# Varying a minibinder against methylated-DNA--[protein]-cysteine S-methyltransferase

Our target was the methylated-DNA--[protein]-cysteine S-methyltransferase from Paraliobacillus.

Target sequence: MEKLLYYDYLIKNDYTFLLVSSDKGLCYIGLFNTDKIFWNKWKNRYYPTYILKHDLTRVAAYKHELNAYLNGETTSLAIPLDLLGTNFQREVWHALQSIPYGETTSYSAVAEQINRPKAVRAVANAIAKNPLLIVVPCHRIISKTGNLTGFRSGLALKKWLLELESKKYTKSNEI

Starting binder: MDLSKYAKTGTPASQRKHVRELRAWLRANPGASKEEQAIKFNALAQKFGFQPFTLEEYDELMR

Here is the predicted structure of the unmutated complex.
Amino acid sequence: MEKLLYYDYLIKNDYTFLLVSSDKGLCYIGLFNTDKIFWNKWKNRYYPTYILKHDLTRVAAYKHELNAYLNGETTSLAIPLDLLGTNFQREVWHALQSIPYGETTSYSAVAEQINRPKAVRAVANAIAKNPLLIVVPCHRIISKTGNLTGFRSGLALKKWLLELESKKYTKSNEI
Amino acid sequence: MDLSKYAKTGTPASQRKHVRELRAWLRANPGASKEEQAIKFNALAQKFGFQPFTLEEYDELMR
Repeated sequence: MEKLLYYDYLIKNDYTFLLVSSDKGLCYIGLFNTDKIFWNKWKNRYYPTYILKHDLTRVAAYKHELNAYLNGETTSLAIPLDLLGTNFQREVWHALQSIPYGETTSYSAVAEQINRPKAVRAVANAIAKNPLLIVVPCHRIISKTGNLTGFRSGLALKKWLLELESKKYTKSNEI
Repeated sequence: MDLSKYAKTGTPASQRKHVRELRAWLRANPGASKEEQAIKFNALAQKFGFQPFTLEEYDELMR
């Protein structure tokens, strides 16, 4: 039996996202070029023997939801996820998922939320290894002074996602 | 599959609403893929305060 991951691309403005799913759900979202080294390490760690299949049908529903988000048409994403990582990483990523659309918080607040207030650097490392951009909203973490800080896929993307979400009142109020 | 996550954050009344709305949506969307169904299931779960399912968990629940 062949072991398959399914992939497609999502292009929005100057960004090309690689979307990858397993039979359990969406497992990877990253920028195709910018995150290429991270993608290769992630795939080799979690799905080393799986073959990538370009498949427009298995990813289509996920791609549709992400397009709606990137177009400002929805404030929530309910995509089933195959979220792979250590127990600590998943604790951190689950805490990120609790941050509402259009809101931000700090690294130390996340560390406190998972009951590990002394582990701020480890939290930052886990956030940097987020395999699922947007749906695990690592872009919603900023400094306590409001400054944009580190983002694996580039500060331009982080700024764009934050600006997109700051416009939600117009779109959300119309629905 | 352990359905405790389904009941973890809701009341019996909210669970009945979730099931009722999902089934109404499925009737209106008979060609929906398993992925589309799981997204709708999770969107309603968020609305009613339940935790989301993986595709595998959804498929198992609806079998």

Every structure and binding effect described here was computed; none was measured.

## L55->E

Let's begin in the binder's third helix, where L55 became glutamate. The leucine had rested against target D23, K24 and P80, with a backbone-to-backbone hydrogen bond to K24.

With this mutation, predicted engagement was severely impaired, so the starting design remained our baseline. No reliable pose emerged. Presumably a carboxylate was a poor partner for the target's nonpolar P80 and acidic D23.

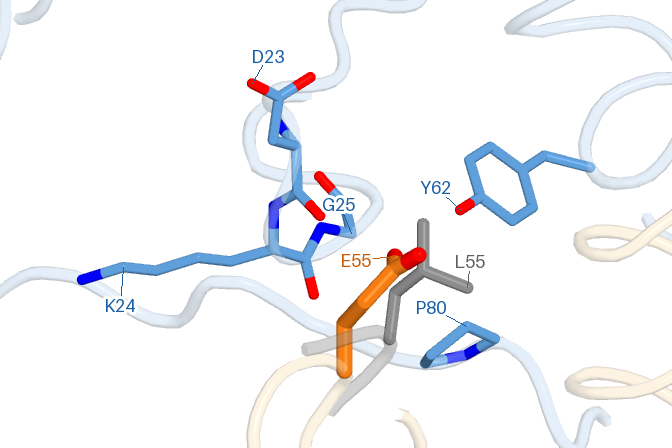
L55->E laid onto the earlier pose, with the old side chain gray, the new one orange, and target residues including D23, K24 and P80 blue. The close-ups each come from a single predicted structure, whose polar contacts are dashed; the text follows the consensus of the predictions, so the two can differ.

## N42->M

In helix 2, binder N42 touched target A78 and hydrogen-bonded to its backbone. This variant put methionine there.

Its predicted affinity came out behind the baseline, and its placement was uncertain. Methionine lacks the side-chain amide, so losing that hydrogen bond was a likely cause.

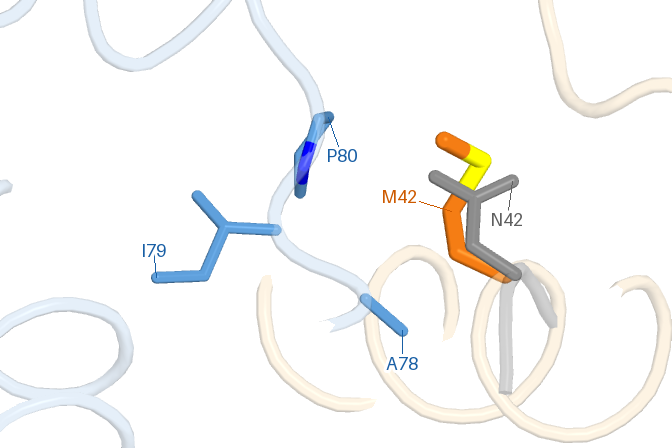
N42->M laid onto the earlier pose, with target A78, I79 and P80.

## A38->V

A turn earlier, binder A38 lay against target P80. What about valine?

Grafting it onto the baseline greatly loosened the modelled grip, leaving no dependable pose. Perhaps the branched side chain needed more room than the proline ring allowed; valine also suits helices less well than alanine.

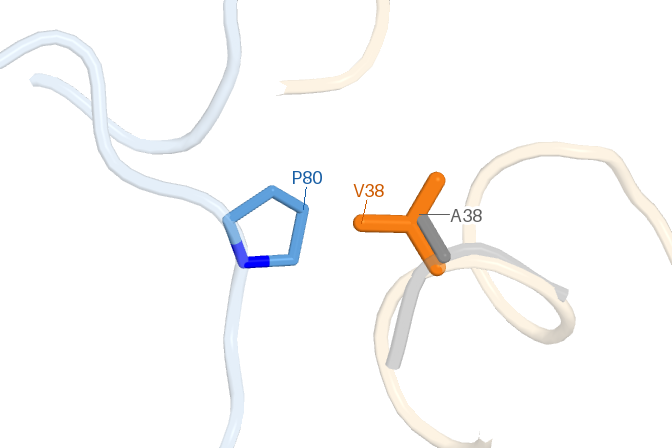
A38->V laid onto the earlier pose, with target P80.

## E36->L

Next, leucine replaced binder E36, a helix 2 residue that only grazed target A61.

This was predicted to reduce affinity sharply relative to the baseline. The complex could not be modelled with confidence, and such a faint original contact did not explain the loss.

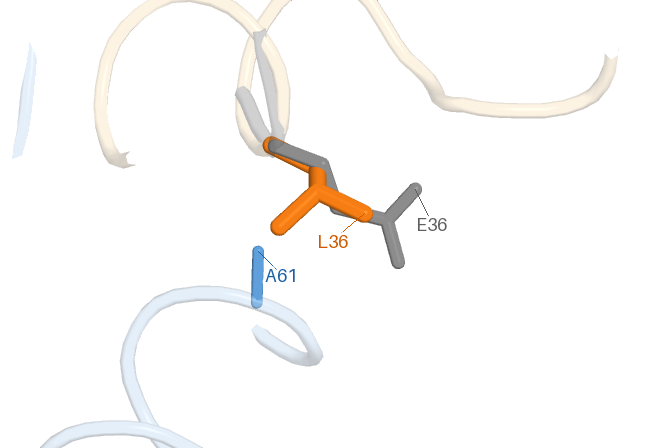
E36->L laid onto the earlier pose, with target A61.

## F53->D

Binder F53 sat in a loop, just brushing target P80, and here it became aspartate.

The change badly hurt predicted binding, and no trustworthy pose was found. The contacts offered little explanation, though a charge in place of a hydrophobic group may have unsettled the loop.

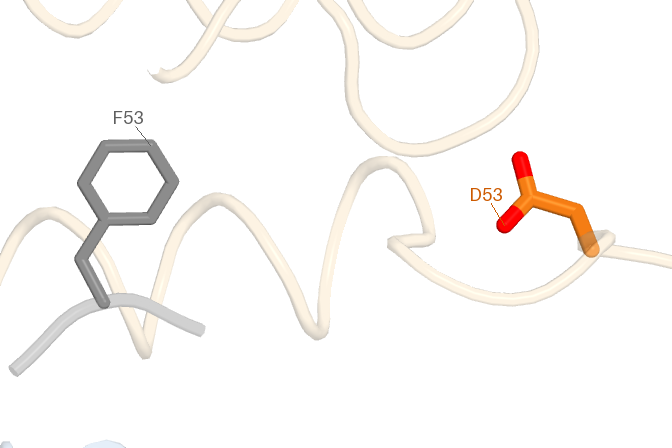
F53->D laid onto the earlier pose, with no target residue close enough to draw.

## I39->W

Now consider binder I39, in helix 2, nestled among target A61, Y62, E65 and A78. This variant replaced it with tryptophan.

Engagement was expected to suffer, so the starting design was still the baseline. The bound arrangement was uncertain, but the broad indole ring plausibly fitted poorly where isoleucine had lain.

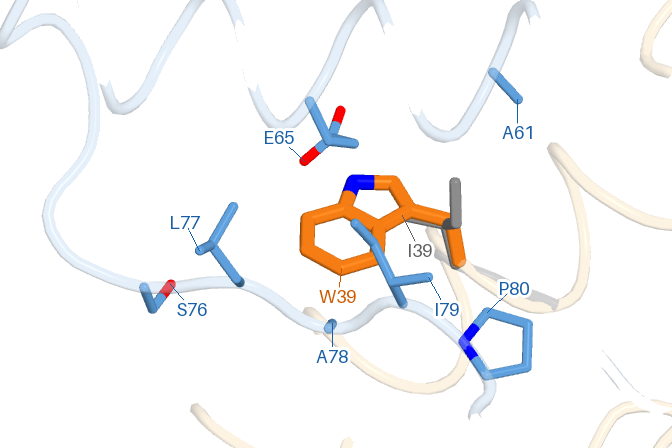
I39->W laid onto the earlier pose, with target residues including A61, E65 and A78.

## T54->N

Back in the binder's loop, T54 made only glancing contact with target K24, P80 and L81. It became asparagine.

Predicted affinity came out far ahead, and this variant became the baseline. N54 now settled against target K24, while binder I39 lost its contact with target A78. The closer fit to K24 may have helped, or asparagine may have better shaped the entry into helix 3.

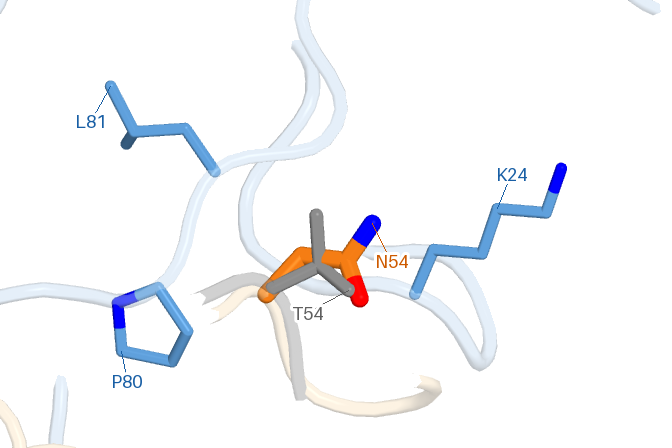
T54->N, with target K24, P80 and L81.

## N42->L

With N54 carried forward, leucine replaced binder N42, which still touched target A78 and hydrogen-bonded to its backbone.

This graft greatly weakened the computed hold on the target, and no clear pose remained. Leucine is close to asparagine in size, which suggested that the missing polar group mattered more than bulk.

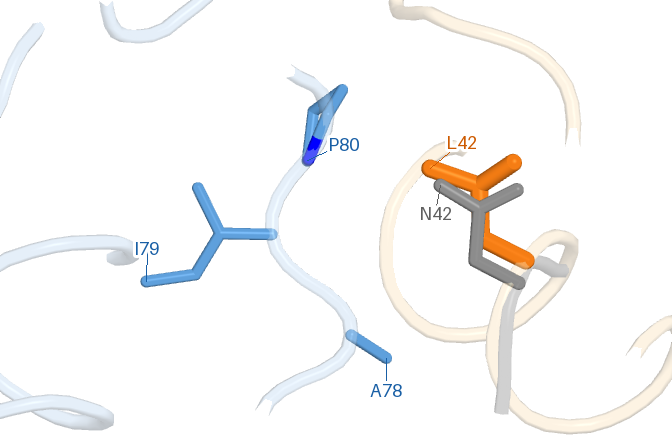
N42->L laid onto the earlier pose, with target A78, I79 and P80.

## I39->R

In this baseline, binder I39 leaned on target A61, Y62 and E65. What would arginine do there?

It was predicted to reduce affinity steeply, with no reliable placement. You might picture it pairing with target E65, but a long, charged side chain probably could not replace compact nonpolar packing.

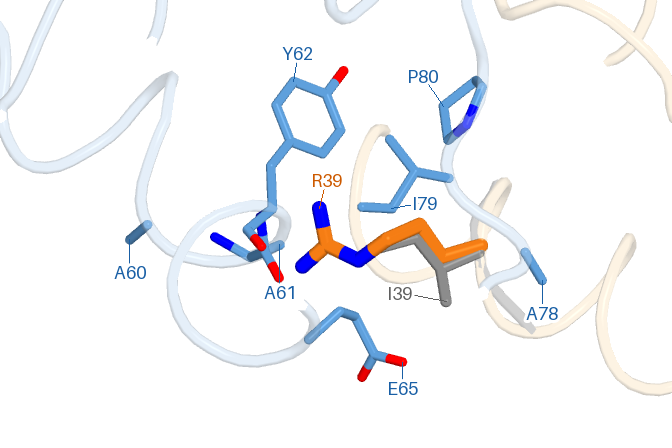
I39->R laid onto the earlier pose, with target residues including A61, Y62 and E65.

## A43->R

One turn along helix 2, arginine replaced binder A43, which scarcely reached target A78.

The change helped predicted binding and joined N54 in the baseline. R43 formed a salt bridge with target E65 and lay against A78. From here, arginine could apparently reach the acid without sacrificing an important packing residue.

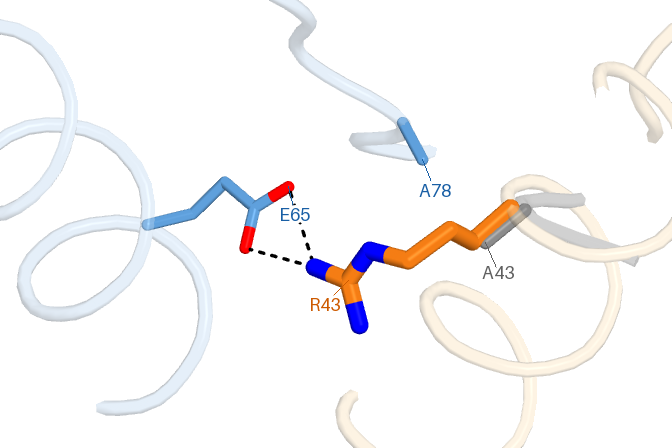
A43->R, with target E65 and A78.

## I39->Q

Binder I39, now in contact with target A61 and Y62, was changed to glutamine.

Modelled engagement was severely impaired, and the pose was doubtful. Glutamine is uncharged, so charge seemed not to be the only difficulty at this position; losing isoleucine's shape and hydrophobic surface was a likelier common thread.

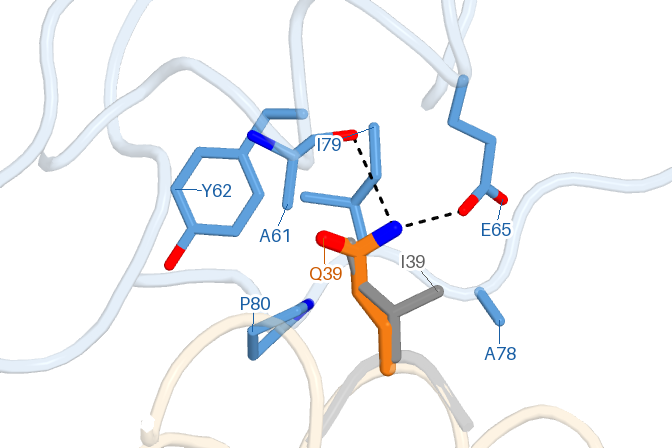
I39->Q, with target residues including A61, Y62 and E65.

## Q46->Y

Farther along helix 2, binder Q46 hydrogen-bonded to the backbone of target L77. It became tyrosine.

The variant's predicted affinity fell behind the baseline, so glutamine stayed. Y46 rested on target A78 but made no bond to L77. The ring may have been a poorer match than an amide for this exposed stretch of backbone.

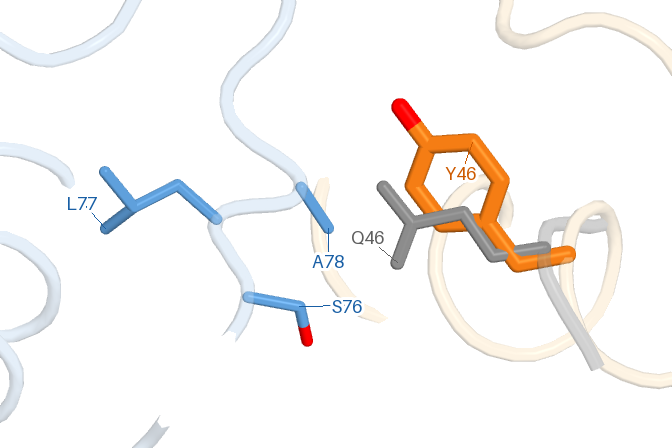
Q46->Y, with target S76, L77 and A78.

## L55->G

By now, binder L55 touched target D23, K24, G25 and P80 and retained its backbone hydrogen bond to K24. Glycine took its place.

That greatly loosened the predicted grip. The backbone bond survived, and binder E56 even gained a salt bridge to target K24, but the leucine's packing was gone. This suggested that the side chain supplied something those polar contacts could not replace.

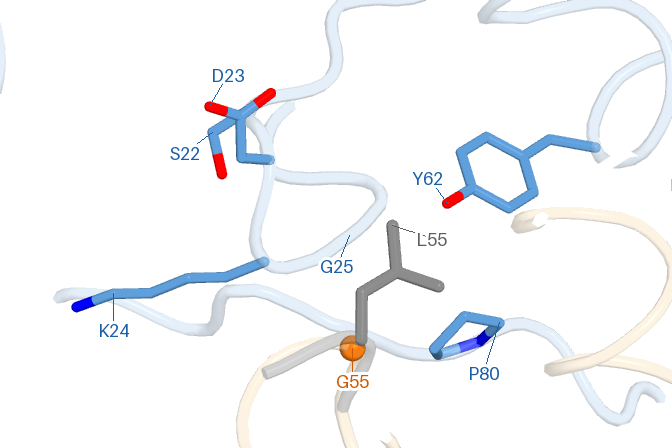
L55->G, with target residues including D23, K24, G25 and P80.

## F53->V

Binder F53, still only skimming target P80 from its loop, became valine.

This was predicted to enhance affinity, and V53 entered the baseline alongside R43 and N54. Valine hardly touched P80 either, and binder Q46 lost its hydrogen bond to target L77, so the contacts did not explain the gain. Recalling aspartate, we might infer that the loop preferred a compact residue that remained nonpolar.

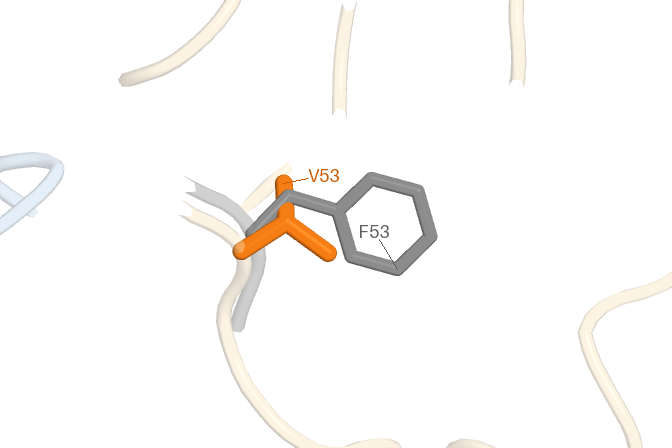
F53->V, with no target residue close enough to draw.

## L55->E on the updated baseline

Glutamate again replaced binder L55, which lay against target D23, K24, G25 and P80, with its backbone bonded to K24.

The change badly hurt computed binding and left no credible pose. As with glycine, lost hydrophobic packing was the likely cost, perhaps compounded here by repulsion from target D23.

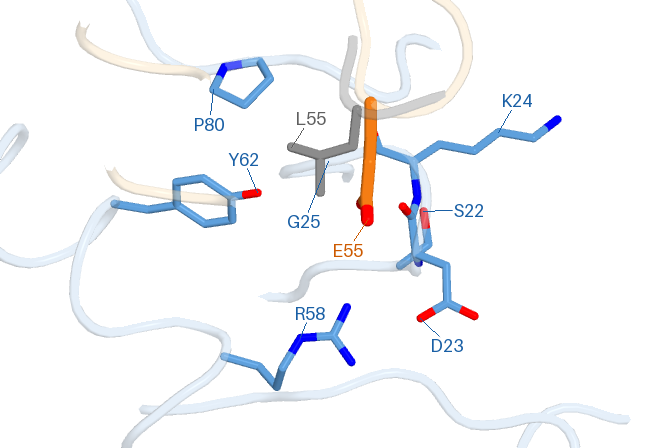
L55->E laid onto the earlier pose, with target residues including D23, K24 and P80.

## I39->S

In the current baseline, binder I39 contacted target A61, Y62, E65 and A78. This variant substituted serine.

Engagement was expected to be far weaker, and the binder could not be placed reliably. A small hydroxyl-bearing side chain probably left much of that patch uncovered.

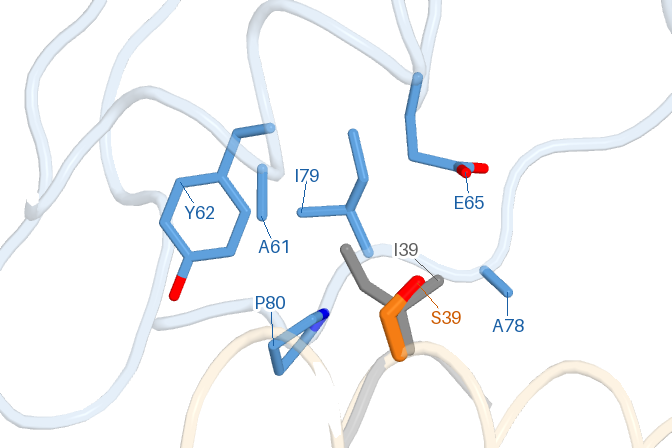
I39->S laid onto the earlier pose, with target residues including A61, Y62, E65 and A78.

## I39->R on the updated baseline

Arginine then replaced binder I39 among those same target neighbours, this time with R43 nearby on the binder.

Predicted affinity came out far behind the baseline, with the pose unresolved. The site apparently still required nonpolar packing, whatever had changed around it.

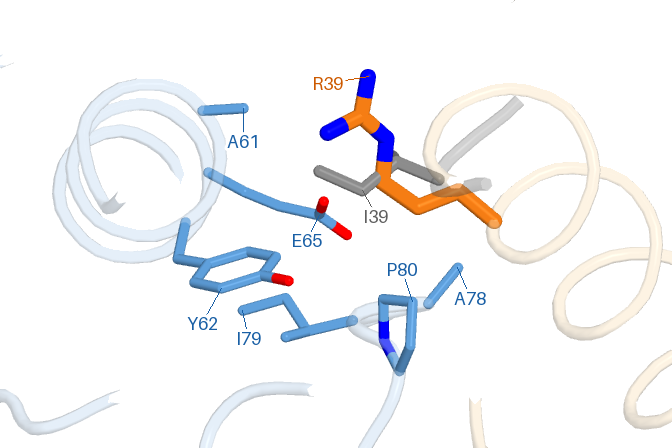
I39->R, with target residues including A61, Y62, E65 and A78.

## N42->F

Phenylalanine replaced binder N42, which had kept its contact and hydrogen bond with target A78.

Grafting it onto the baseline greatly loosened the modelled grip, and no convincing pose emerged. Like methionine and leucine, phenylalanine could not offer the target backbone a side-chain hydrogen bond, the likeliest shared reason for their losses.

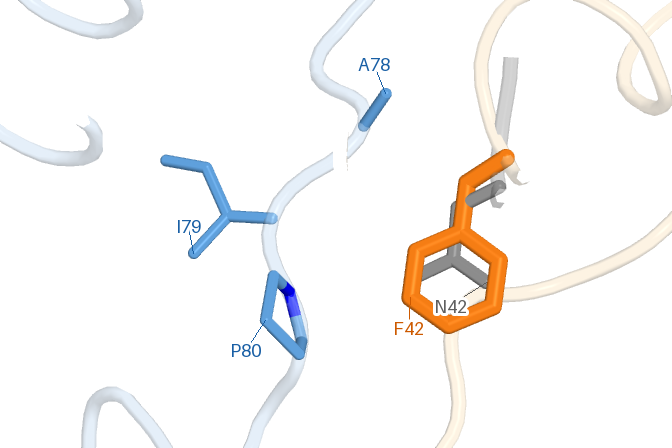
N42->F, with target A78, I79 and P80.

## A43->R + F53->V + T54->N

The best design overall carried A43->R + F53->V + T54->N. It was predicted to bind far better than the start, with a confidently modelled interface.

Final binder: MDLSKYAKTGTPASQRKHVRELRAWLRANPGASKEEQAIKFNRLAQKFGFQPVNLEEYDELMR

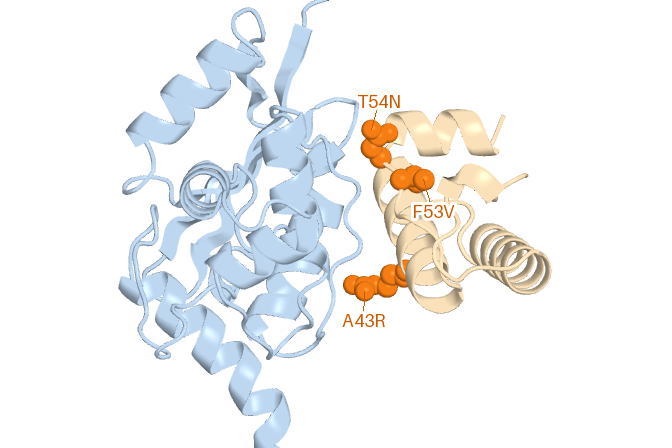
The whole final complex, with the target pale blue, the binder pale orange, and the side chains from A43->R + F53->V + T54->N as orange spheres.

So what did this target want? The predictions favored well-fitted nonpolar side chains: binder I39 against target A61, Y62, E65 and A78, binder L55 against the target's D23 to G25 stretch and P80, and a small alanine at binder position 38, also against P80.

Around these, they favored precisely placed polar groups. Binder N42 hydrogen-bonded to the backbone of target A78, while binder R43 paired with target E65 and, in the final model, hydrogen-bonded to S76. Binder E35 and E56 formed salt bridges with target R58 and K24, respectively, although no variant tested them. In the binder's loop, valine was preferred at 53 and asparagine at 54.

The predictions argued against bulky aromatic, polar or charged replacements at binder position 39, hydrophobic ones at 42, and glycine or glutamate at 55. They also disfavored valine at 38, tyrosine at 46, leucine at 36 and aspartate at 53, even though the original residues at 36 and 53 hardly met the target.